The starting design was a 63-residue minibinder that laid two helices against an ArsR/SmtB family transcription factor from Pseudomonadota.

Target sequence: MTSELNTQFFDKASEIAKSLGNGRRMQLLELLSHGEKSVERLAISLDIGITSVSAHLQILKNAGVVSARKEGVKVFYSIADKGVSQLLDHVKNITAKIGYPETDTSLLMLSEHAISLHQLIKKLDAGQSVLIDVRPNDEYETFHIPGAISVPVEEVNDWALHFRDAKEVIIYCRGIYCLLSVSAMQTLTAKGITCSIYPQGISEWRRAGFPVEGAQV

Starting binder sequence: SSKSKEEIEIEKIMWDLLMIVRALRFIIKRLKKVGSKEALEGAKELDKIKEEVRKVLYKLLNQ

Co-folded model of the target and the binder:
């Protein structure tokens, strides 16, 4: 006997960890934390080819990190265990602490327009602000911040006239790593609408145990 | 800095109080649209209740 630690256990643990060792696979897990999705839908969300998404999903499935479910001719993927979502959250927290390369505009836009939870509460209490969720509508319907209106990012331009009586539009999406909020804000700001971003989004909202509305309440 | 479990629970309560304020504001608006004497009296009473809830909310926010 030469090792104080079980080799088979740590070999299996390393297989799980290696399955997460790709940025695209981490993005797939982030999307799946917001509900099960088809391969086609995941490919659209990441702007990569269906063949690439399928290959990544197979790696994750072989490691036991995601599950597949058939419904008719469609295949849907989901997170296999809540422990995977918790692991993803911890990796995201460490990444935020260590730091990472950022695009030129995302940090500046966030810092100039970001609001805290306390500011969000005050603005909504004042009665002149509208809270919008810019995620896809199916993610909103699964769970969302109470009182938020579903305005998917591709519909934001069509909604601009509905916001002209609001003093401010407050935007959120999945979390600080989701670029949909910045995209929505750029569209609305170009139309002269005052905007703020709640950068923690729905991910940190749910993690902290705040109440949500939606089909999975 | 990281928040304690107590701080997070207080923030959840702040959100719940906000939802009550918004519900009261909505009901008051509907009563005013009805416009009967009883509806307008109810709206006045609910407005007082709404303001008392807001006082508690702001005490918590200002801690």
């Amino acid at each position: 006997m030469t090792s104080e630690l079980n080799t088979q256990f740590f070999d299996k643990a390393s297989e799980i960890a290696k399955s997460l060792g790709n940025g695209r696979r981490m993005q797939l897990l982030e999307l799946l934390s917001h509900g099960e999705k088809s391969v086609e839908r995941l490919a659209i969300s990441l702007d990569i080819g269906i063949t690439s998404v399928s290959a990544h999903l197979q790696i994750l499935k072989n490691a036991g990190v995601v599950s597949a479910r058939k419904e008719g001719v469609k295949v849907f993927y989901s997170i296999a265990d809540k422990g995977v979502s918790q692991l993803l959250d911890h990796v995201k927290n460490i990444t935020a602490k260590i730091g990472y390369p950022e695009t030129d505009t995302s940090l500046l836009m966030l810092s100039e327009h970001a609001i805290s939870l306390h500011q969000l509460i005050k603005k909504l209490d004042a009665g002149q602000s509208v809270l919008i969720d810019v995620r896809p509508n199916d993610e909103y319907e699964t769970f969302h911040i109470p009182g938020a209106i579903s305005v998917p990012v591709e519909e934001v331009n069509d909604w601009a006239l509905h916001f002209r009586d609001a003093k401010e539009v407050i935007i959120y999406c999945r979390g600080i790593y989701c670029l949909l909020s910045v995209s929505a804000m750029q569209t609305l700001t170009a139309k002269g609408i005052t905007c703020s971003i709640y950068p923690q989004g729905i991910s940190e909202w749910r993690r902290a145990g705040f109440p949500v509305e939606g089909a999975q309440v | 800095s990281s928040k304690s479990k107590e701080e997070i629970e207080i923030e959840k309560i702040m959100w719940d109080l906000l939802m009550i304020v918004r519900a009261l504001r909505f009901i008051i608006k509907r009563l005013k649209k009805v416009g009967s004497k009883e509806a307008l009296e109810g709206a006045k009473e609910l407005d007082k209740i709404k303001e008392e809830v807001r006082k508690v909310l702001y005490k918590l926010l200002n801690q």

All structures and binding outcomes described here were computed predictions, and none was measured.

On the binder's first helix, W15 sat among the target's hydrophobic L117, L120, I121, L124, I145 and W205, with M14, L18 and M19 packing nearby. Binder E11 hydrogen-bonded to target H118, and binder K12 to the backbone of a target loop at A208 and G209. The second helix rested L57 and L61 against target I121, while binder R25, R54 and Y58 converged on the acidic target D125. Each variant was made from, and compared with, the best design so far, called the parent sequence.

E11Y+W15Y was expected to be a much weaker binder than the starting design. The swaps removed the carboxylate that bonded to target H118 and replaced the large indole in the hydrophobic pocket with a smaller, more polar ring. No reliable binding position emerged, and the effects of the two swaps could not be separated.

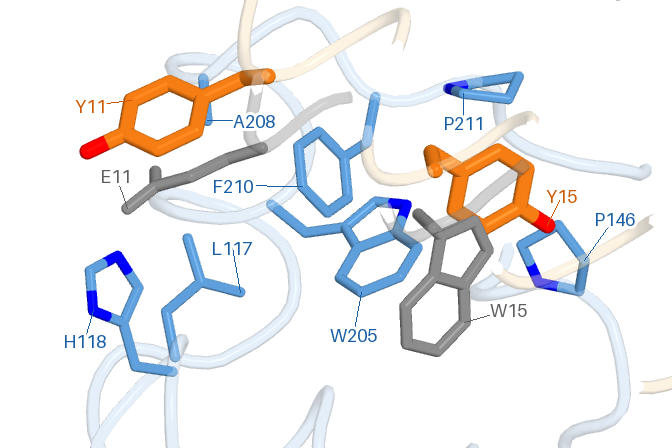
E11Y+W15Y is shown near target L117, H118, W205 and F210, with old side chains in gray, new ones in orange and target residues in blue. In every panel, a dashed line is a polar contact in that particular model; the description keeps to bonds found in a majority of the models.

W15Y+L18A also gave a far weaker predicted binder. Binder L18 had lain against target I121, L124 and D125, one helical turn from W15. Shrinking both residues probably took away too much hydrophobic surface, though the variant's placement was too uncertain to show this.

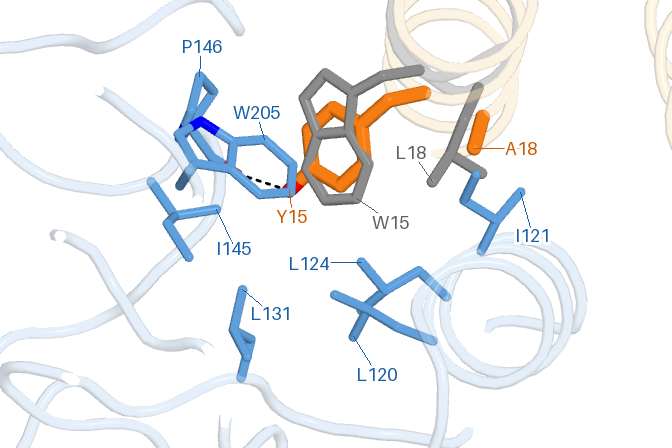
W15Y+L18A is shown among target L120, I121, L124, I145 and W205.

With K12I+E51Q, the expectation was again a much weaker binder. An isoleucine side chain cannot donate the hydrogen bonds that lysine had made to the target loop, while binder E51 had no consistent partner on the target. The variant found no dependable position, so the cause remained open.

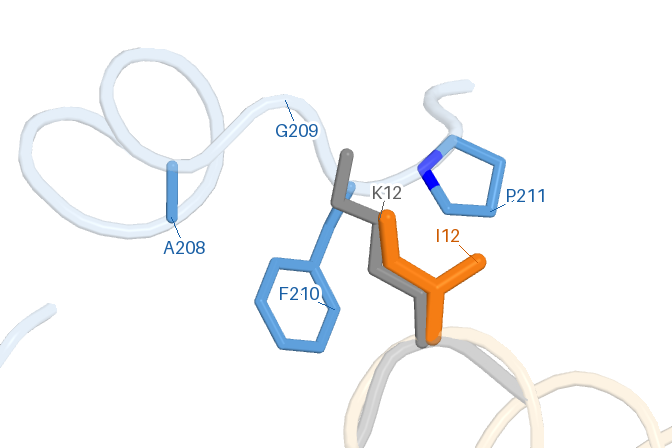
K12I is laid onto the parent's pose beside target A208, G209, F210 and P211.

E11Q+Y58F was predicted to bind far more weakly. Both swaps roughly preserved shape, but one removed a negative charge beside target H118 and the other the hydroxyl that bonded to target D125. The complex became uncertain, suggesting that polar details mattered in this parent sequence.

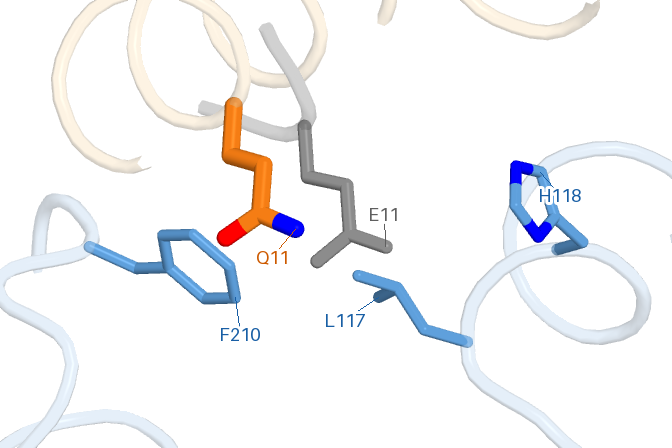
E11Q appears with target L117, H118 and F210.

For W15M+L57K, a much weaker binder was expected. Flexible methionine replaced the flat ring in the pocket, and a charged lysine replaced the leucine against target I121. Either could have disrupted hydrophobic packing, but there was no trustworthy structure to distinguish them.

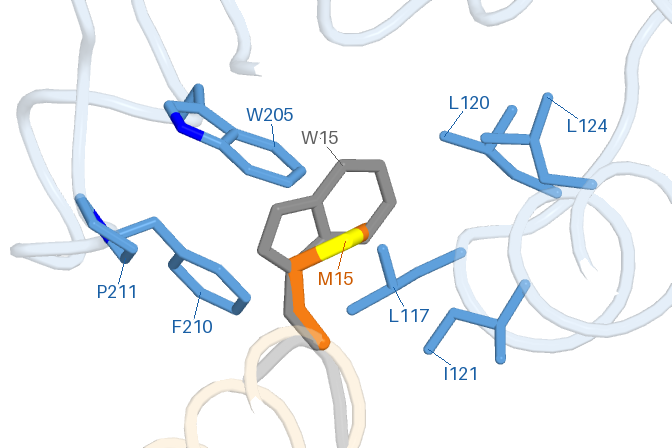
W15M is overlaid on the parent's pose among target L117, L120, I121, L124 and W205.

E11Y+L61W was expected to be a weaker binder. Binder Y11 packed against target L117, I121 and F210, and W61 kept the leucine's neighbors while hydrogen-bonding to target H118. Elsewhere, binder R22 gained a bond to the backbone of target G147, but binder K12 lost its bond to target A208 and binder R25 its salt bridge to target D125. These mixed changes did not clearly explain the decline.

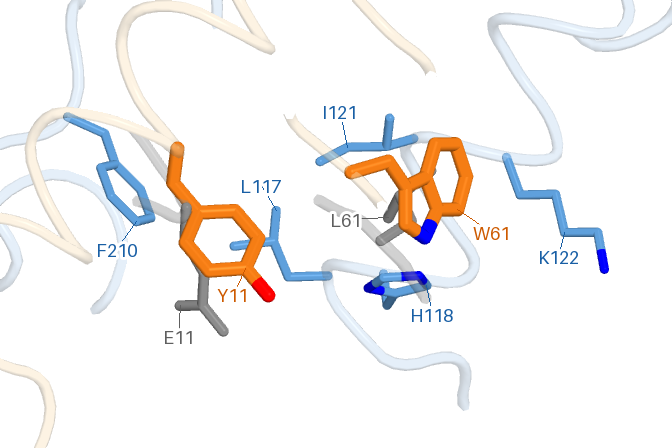
E11Y+L61W is drawn against target L117, H118, I121, K122 and F210.

K12V+W15L lowered the predicted binding strength. Valine gave up the lysine's hydrogen bonds to the target loop, and leucine offered the pocket less surface than tryptophan. The binder could not be placed with confidence, hinting that hydrophobic character alone was not enough at these positions.

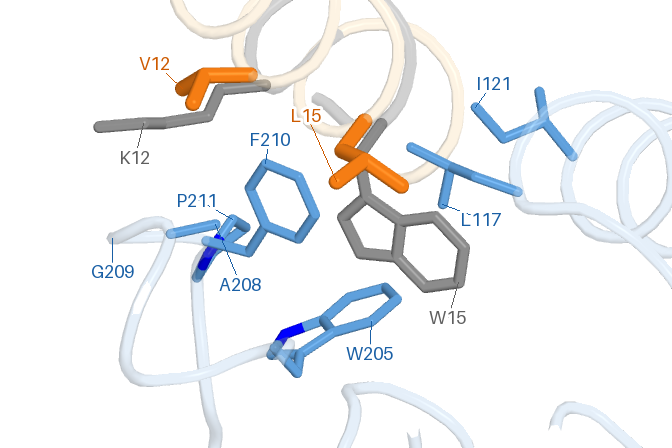
K12V+W15L is shown with target L117, I121, W205, G209 and F210.

K12L+Y58F came out as a far weaker binder in the prediction. Side chains that had hydrogen-bonded to target A208, G209 and D125 became nonpolar, and no clear binding arrangement remained. Losing polar anchors on both helices at once may have been responsible.

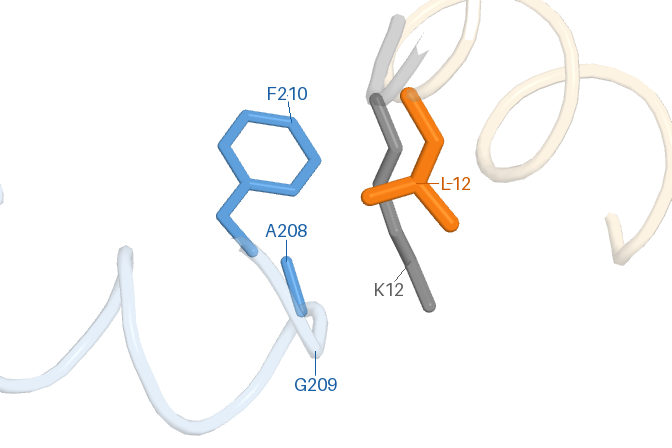
K12L appears beside target A208, G209 and F210.

The R22H+L61V variant was expected to be a weaker binder too. Binder R22 had only grazed target L124, P146 and G147, whereas binder L61 had rested on target H118, I121 and K122. Valine is shorter than leucine and less suited to a helix, a plausible cost that the poorly defined complex could not confirm.

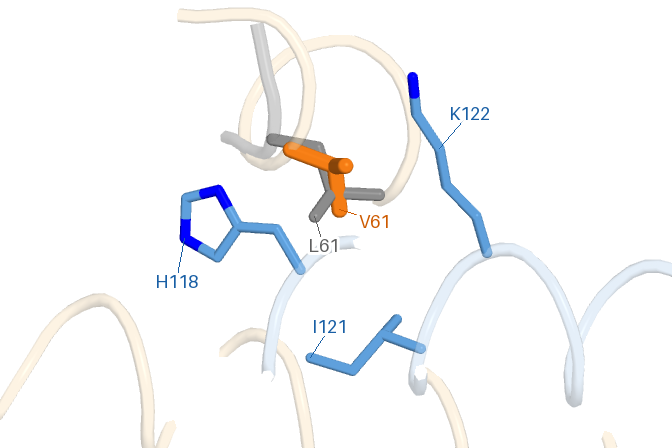
L61V is drawn with target H118, I121 and K122.

W15Y+R54K sharply reduced the expected binding strength. Along with the pocket tryptophan, it replaced the arginine that formed a salt bridge from the second helix to target D125, although lysine kept the charge. As with the earlier variants containing W15Y, no reliable position was found, which cast suspicion on that shared swap without isolating it.

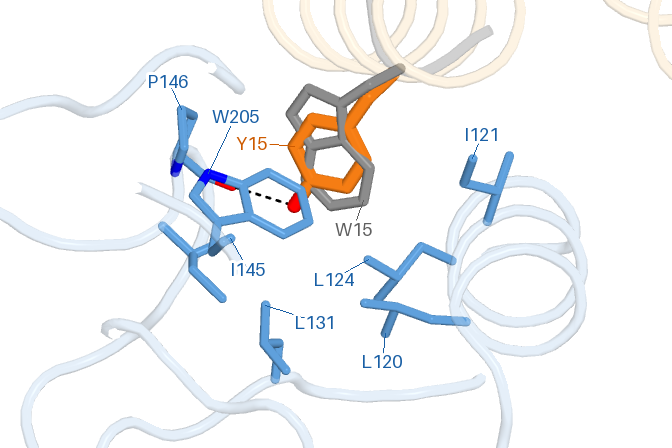
W15Y is shown among target I121, L124, L131, I145, P146 and W205.

R54A+Y58F was likewise expected to be a much weaker binder. Both swaps removed groups directed at target D125, the arginine's positive charge and the tyrosine's hydroxyl. The binder's placement became uncertain, perhaps because its second helix no longer offered that aspartate a polar partner.

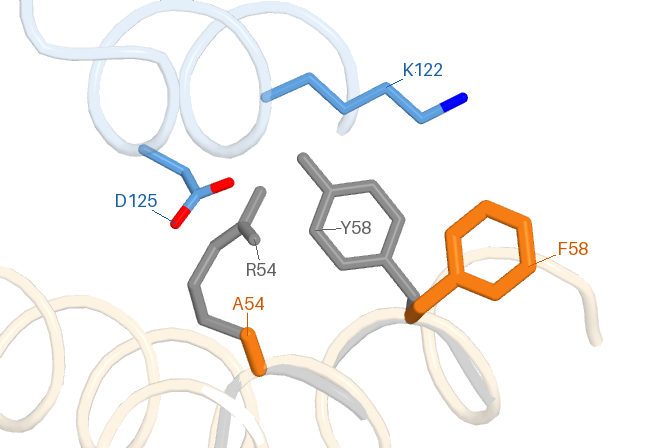
R54A+Y58F is laid onto the parent's pose next to target K122 and D125.

K12R+R22N left predicted binding essentially unchanged. Binder R12 still bonded to the backbone of target A208 and lay against G209 and F210, so arginine appeared to be a workable substitute for lysine. Binder N22 made no lasting contact, and binder W15 traded target L120 for P146 and P211. Neither swap was kept, and the starting design remained the parent sequence.

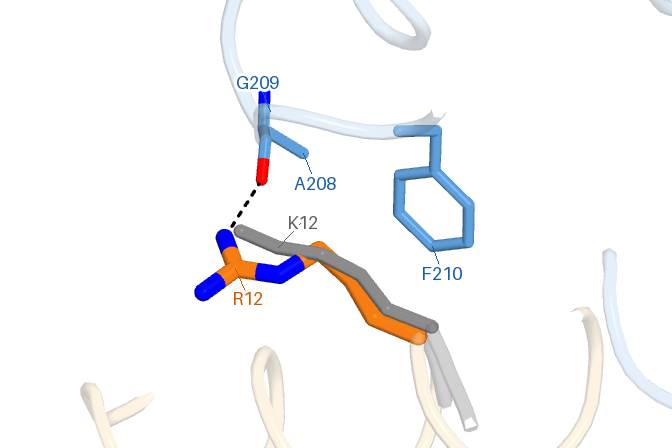
K12R is shown beside target A208, G209 and F210.

From L18A+Y58N, a weaker binder was expected. Alanine removed most of the side chain that had covered target I121 and L124, and asparagine, though polar, had less reach toward target D125 than tyrosine. Both may have been too short, but the new contacts could not be established.

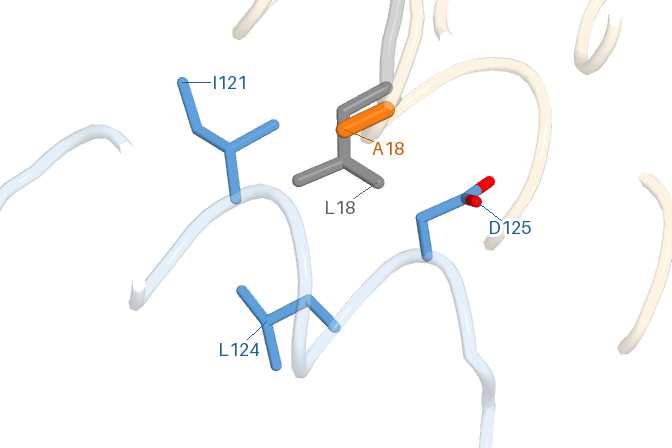
L18A appears with target I121, L124 and D125.

E11Y+R22Q was expected to be a stronger binder and became the parent sequence. Binder Y11 gave up the glutamate's hydrogen bond but spread across target L117, H118, I121 and F210, while binder Q22 just brushed target L124. Binder W15 gained contact with target L131 and a hydrogen bond to the backbone of P146, and binder I8 reached target F210. The binder's K12 bond to target A208 and R25 salt bridge to target D125 were lost.

An aromatic ring plausibly suited this largely nonpolar patch. However, E11Y had also appeared in weaker predicted binders with W15Y and with L61W, so the accompanying swap evidently mattered.

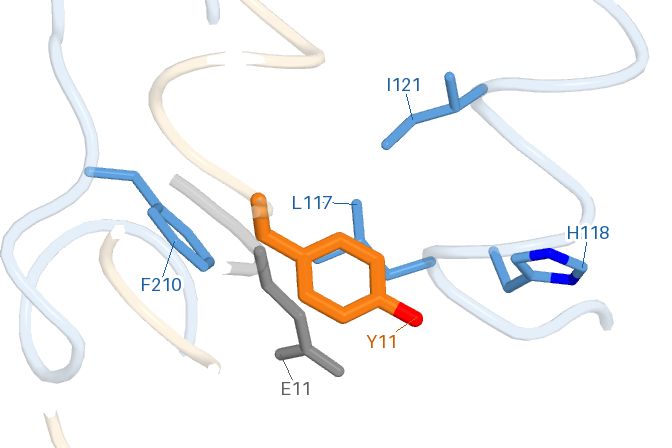
E11Y is drawn against target L117, H118, I121 and F210.

Made on this new parent sequence, Y11A+K12W was predicted to be a far weaker binder. Alanine stripped away the ring spanning target L117, I121 and F210, and a bulky tryptophan replaced the lysine bonded to the backbone of target G209. No convincing complex formed, so a ring at binder position 12 apparently could not stand in for one at 11.

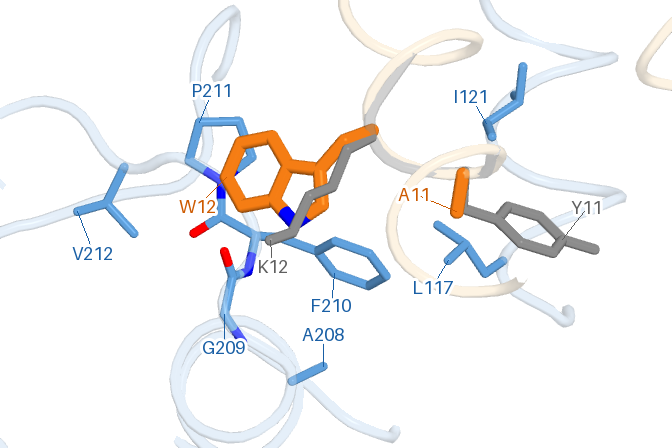
Y11A+K12W is overlaid on the parent's pose near target L117, I121, G209, F210 and P211.

K12I+Y58Q yielded a stronger expected binder, and both swaps were carried forward. Binder I12 lost the lysine's bond to target G209 and packed against F210 and P211, whose nonpolar rings suit a hydrophobic neighbor. Binder Y58 had no longer held a steady contact in this parent sequence, whereas Q58 hydrogen-bonded to target D125. K12I had fared badly alongside E51Q in the starting design, so the difference could have come from its partner swap or from the Y11 and Q22 background.

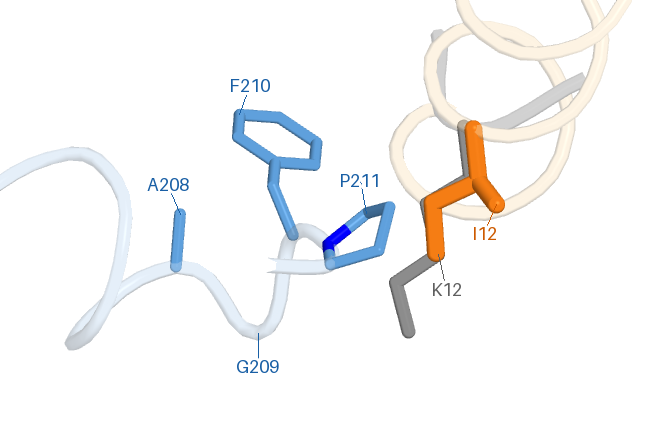
K12I is shown with target A208, G209, F210 and P211.

I12M+R54K was expected to be a weaker binder than that updated parent sequence and was not kept. Binder M12 touched the same target residues as isoleucine, F210 and P211. Binder K54 retained the hydrogen bond to the backbone of target D125 but lost the salt bridge. That loss was the most visible explanation, although methionine's greater flexibility could also have contributed.

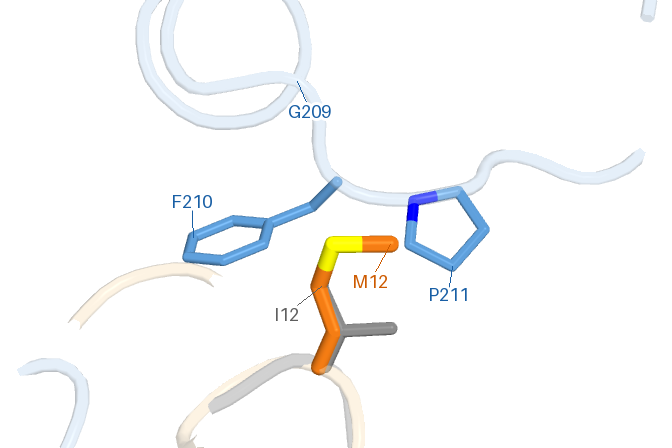
I12M appears beside target G209, F210 and P211.

The best design overall was therefore E11Y+K12I+R22Q+Y58Q. It was expected to be a much stronger binder than the starting design, and its interface was predicted with confidence.

Final binder sequence: SSKSKEEIEIYIIMWDLLMIVQALRFIIKRLKKVGSKEALEGAKELDKIKEEVRKVLQKLLNQ

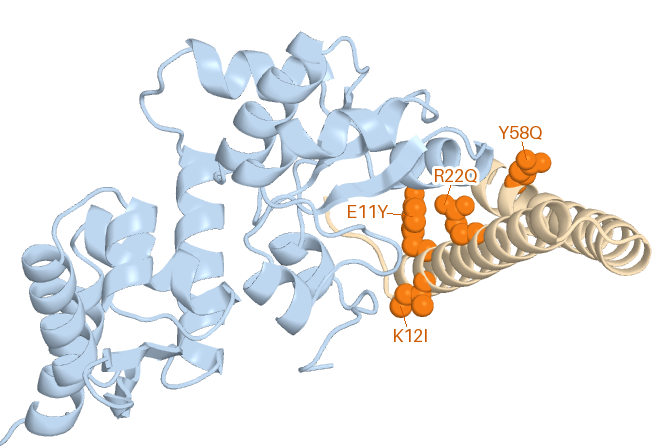
The whole final complex is shown with the target in pale blue, the binder in pale orange and the side chains that differ from the start as orange spheres.

Taken together, the predictions favored a binder built around tryptophan at position 15. Its indole lay among target L120, I121, L124, L131, I145 and W205 and hydrogen-bonded to the backbone of P146. Nonpolar binder residues surrounded it, with M14, L18 and L61 on target I121 and M19 on target P146 and G147. Toward target F210, the favored combination was an aromatic Y11 that also covered target L117 and I121, and a branched I12 that reached target P211. Binder position 22 made little direct contact and accommodated glutamine.

Around target D125, the predictions favored polar side chains with enough reach: arginine at binder position 54 for the salt bridge, glutamine at 58 for a hydrogen bond, and R25 for bonds to the target backbone. The swaps to avoid were tyrosine, methionine or leucine at 15, alanine at 11 or 18, lysine or alanine at 54, lysine at 57, phenylalanine or asparagine at 58, and valine or tryptophan at 61. Each appeared only in weaker predicted binders, though always with a second swap that may have shared the blame.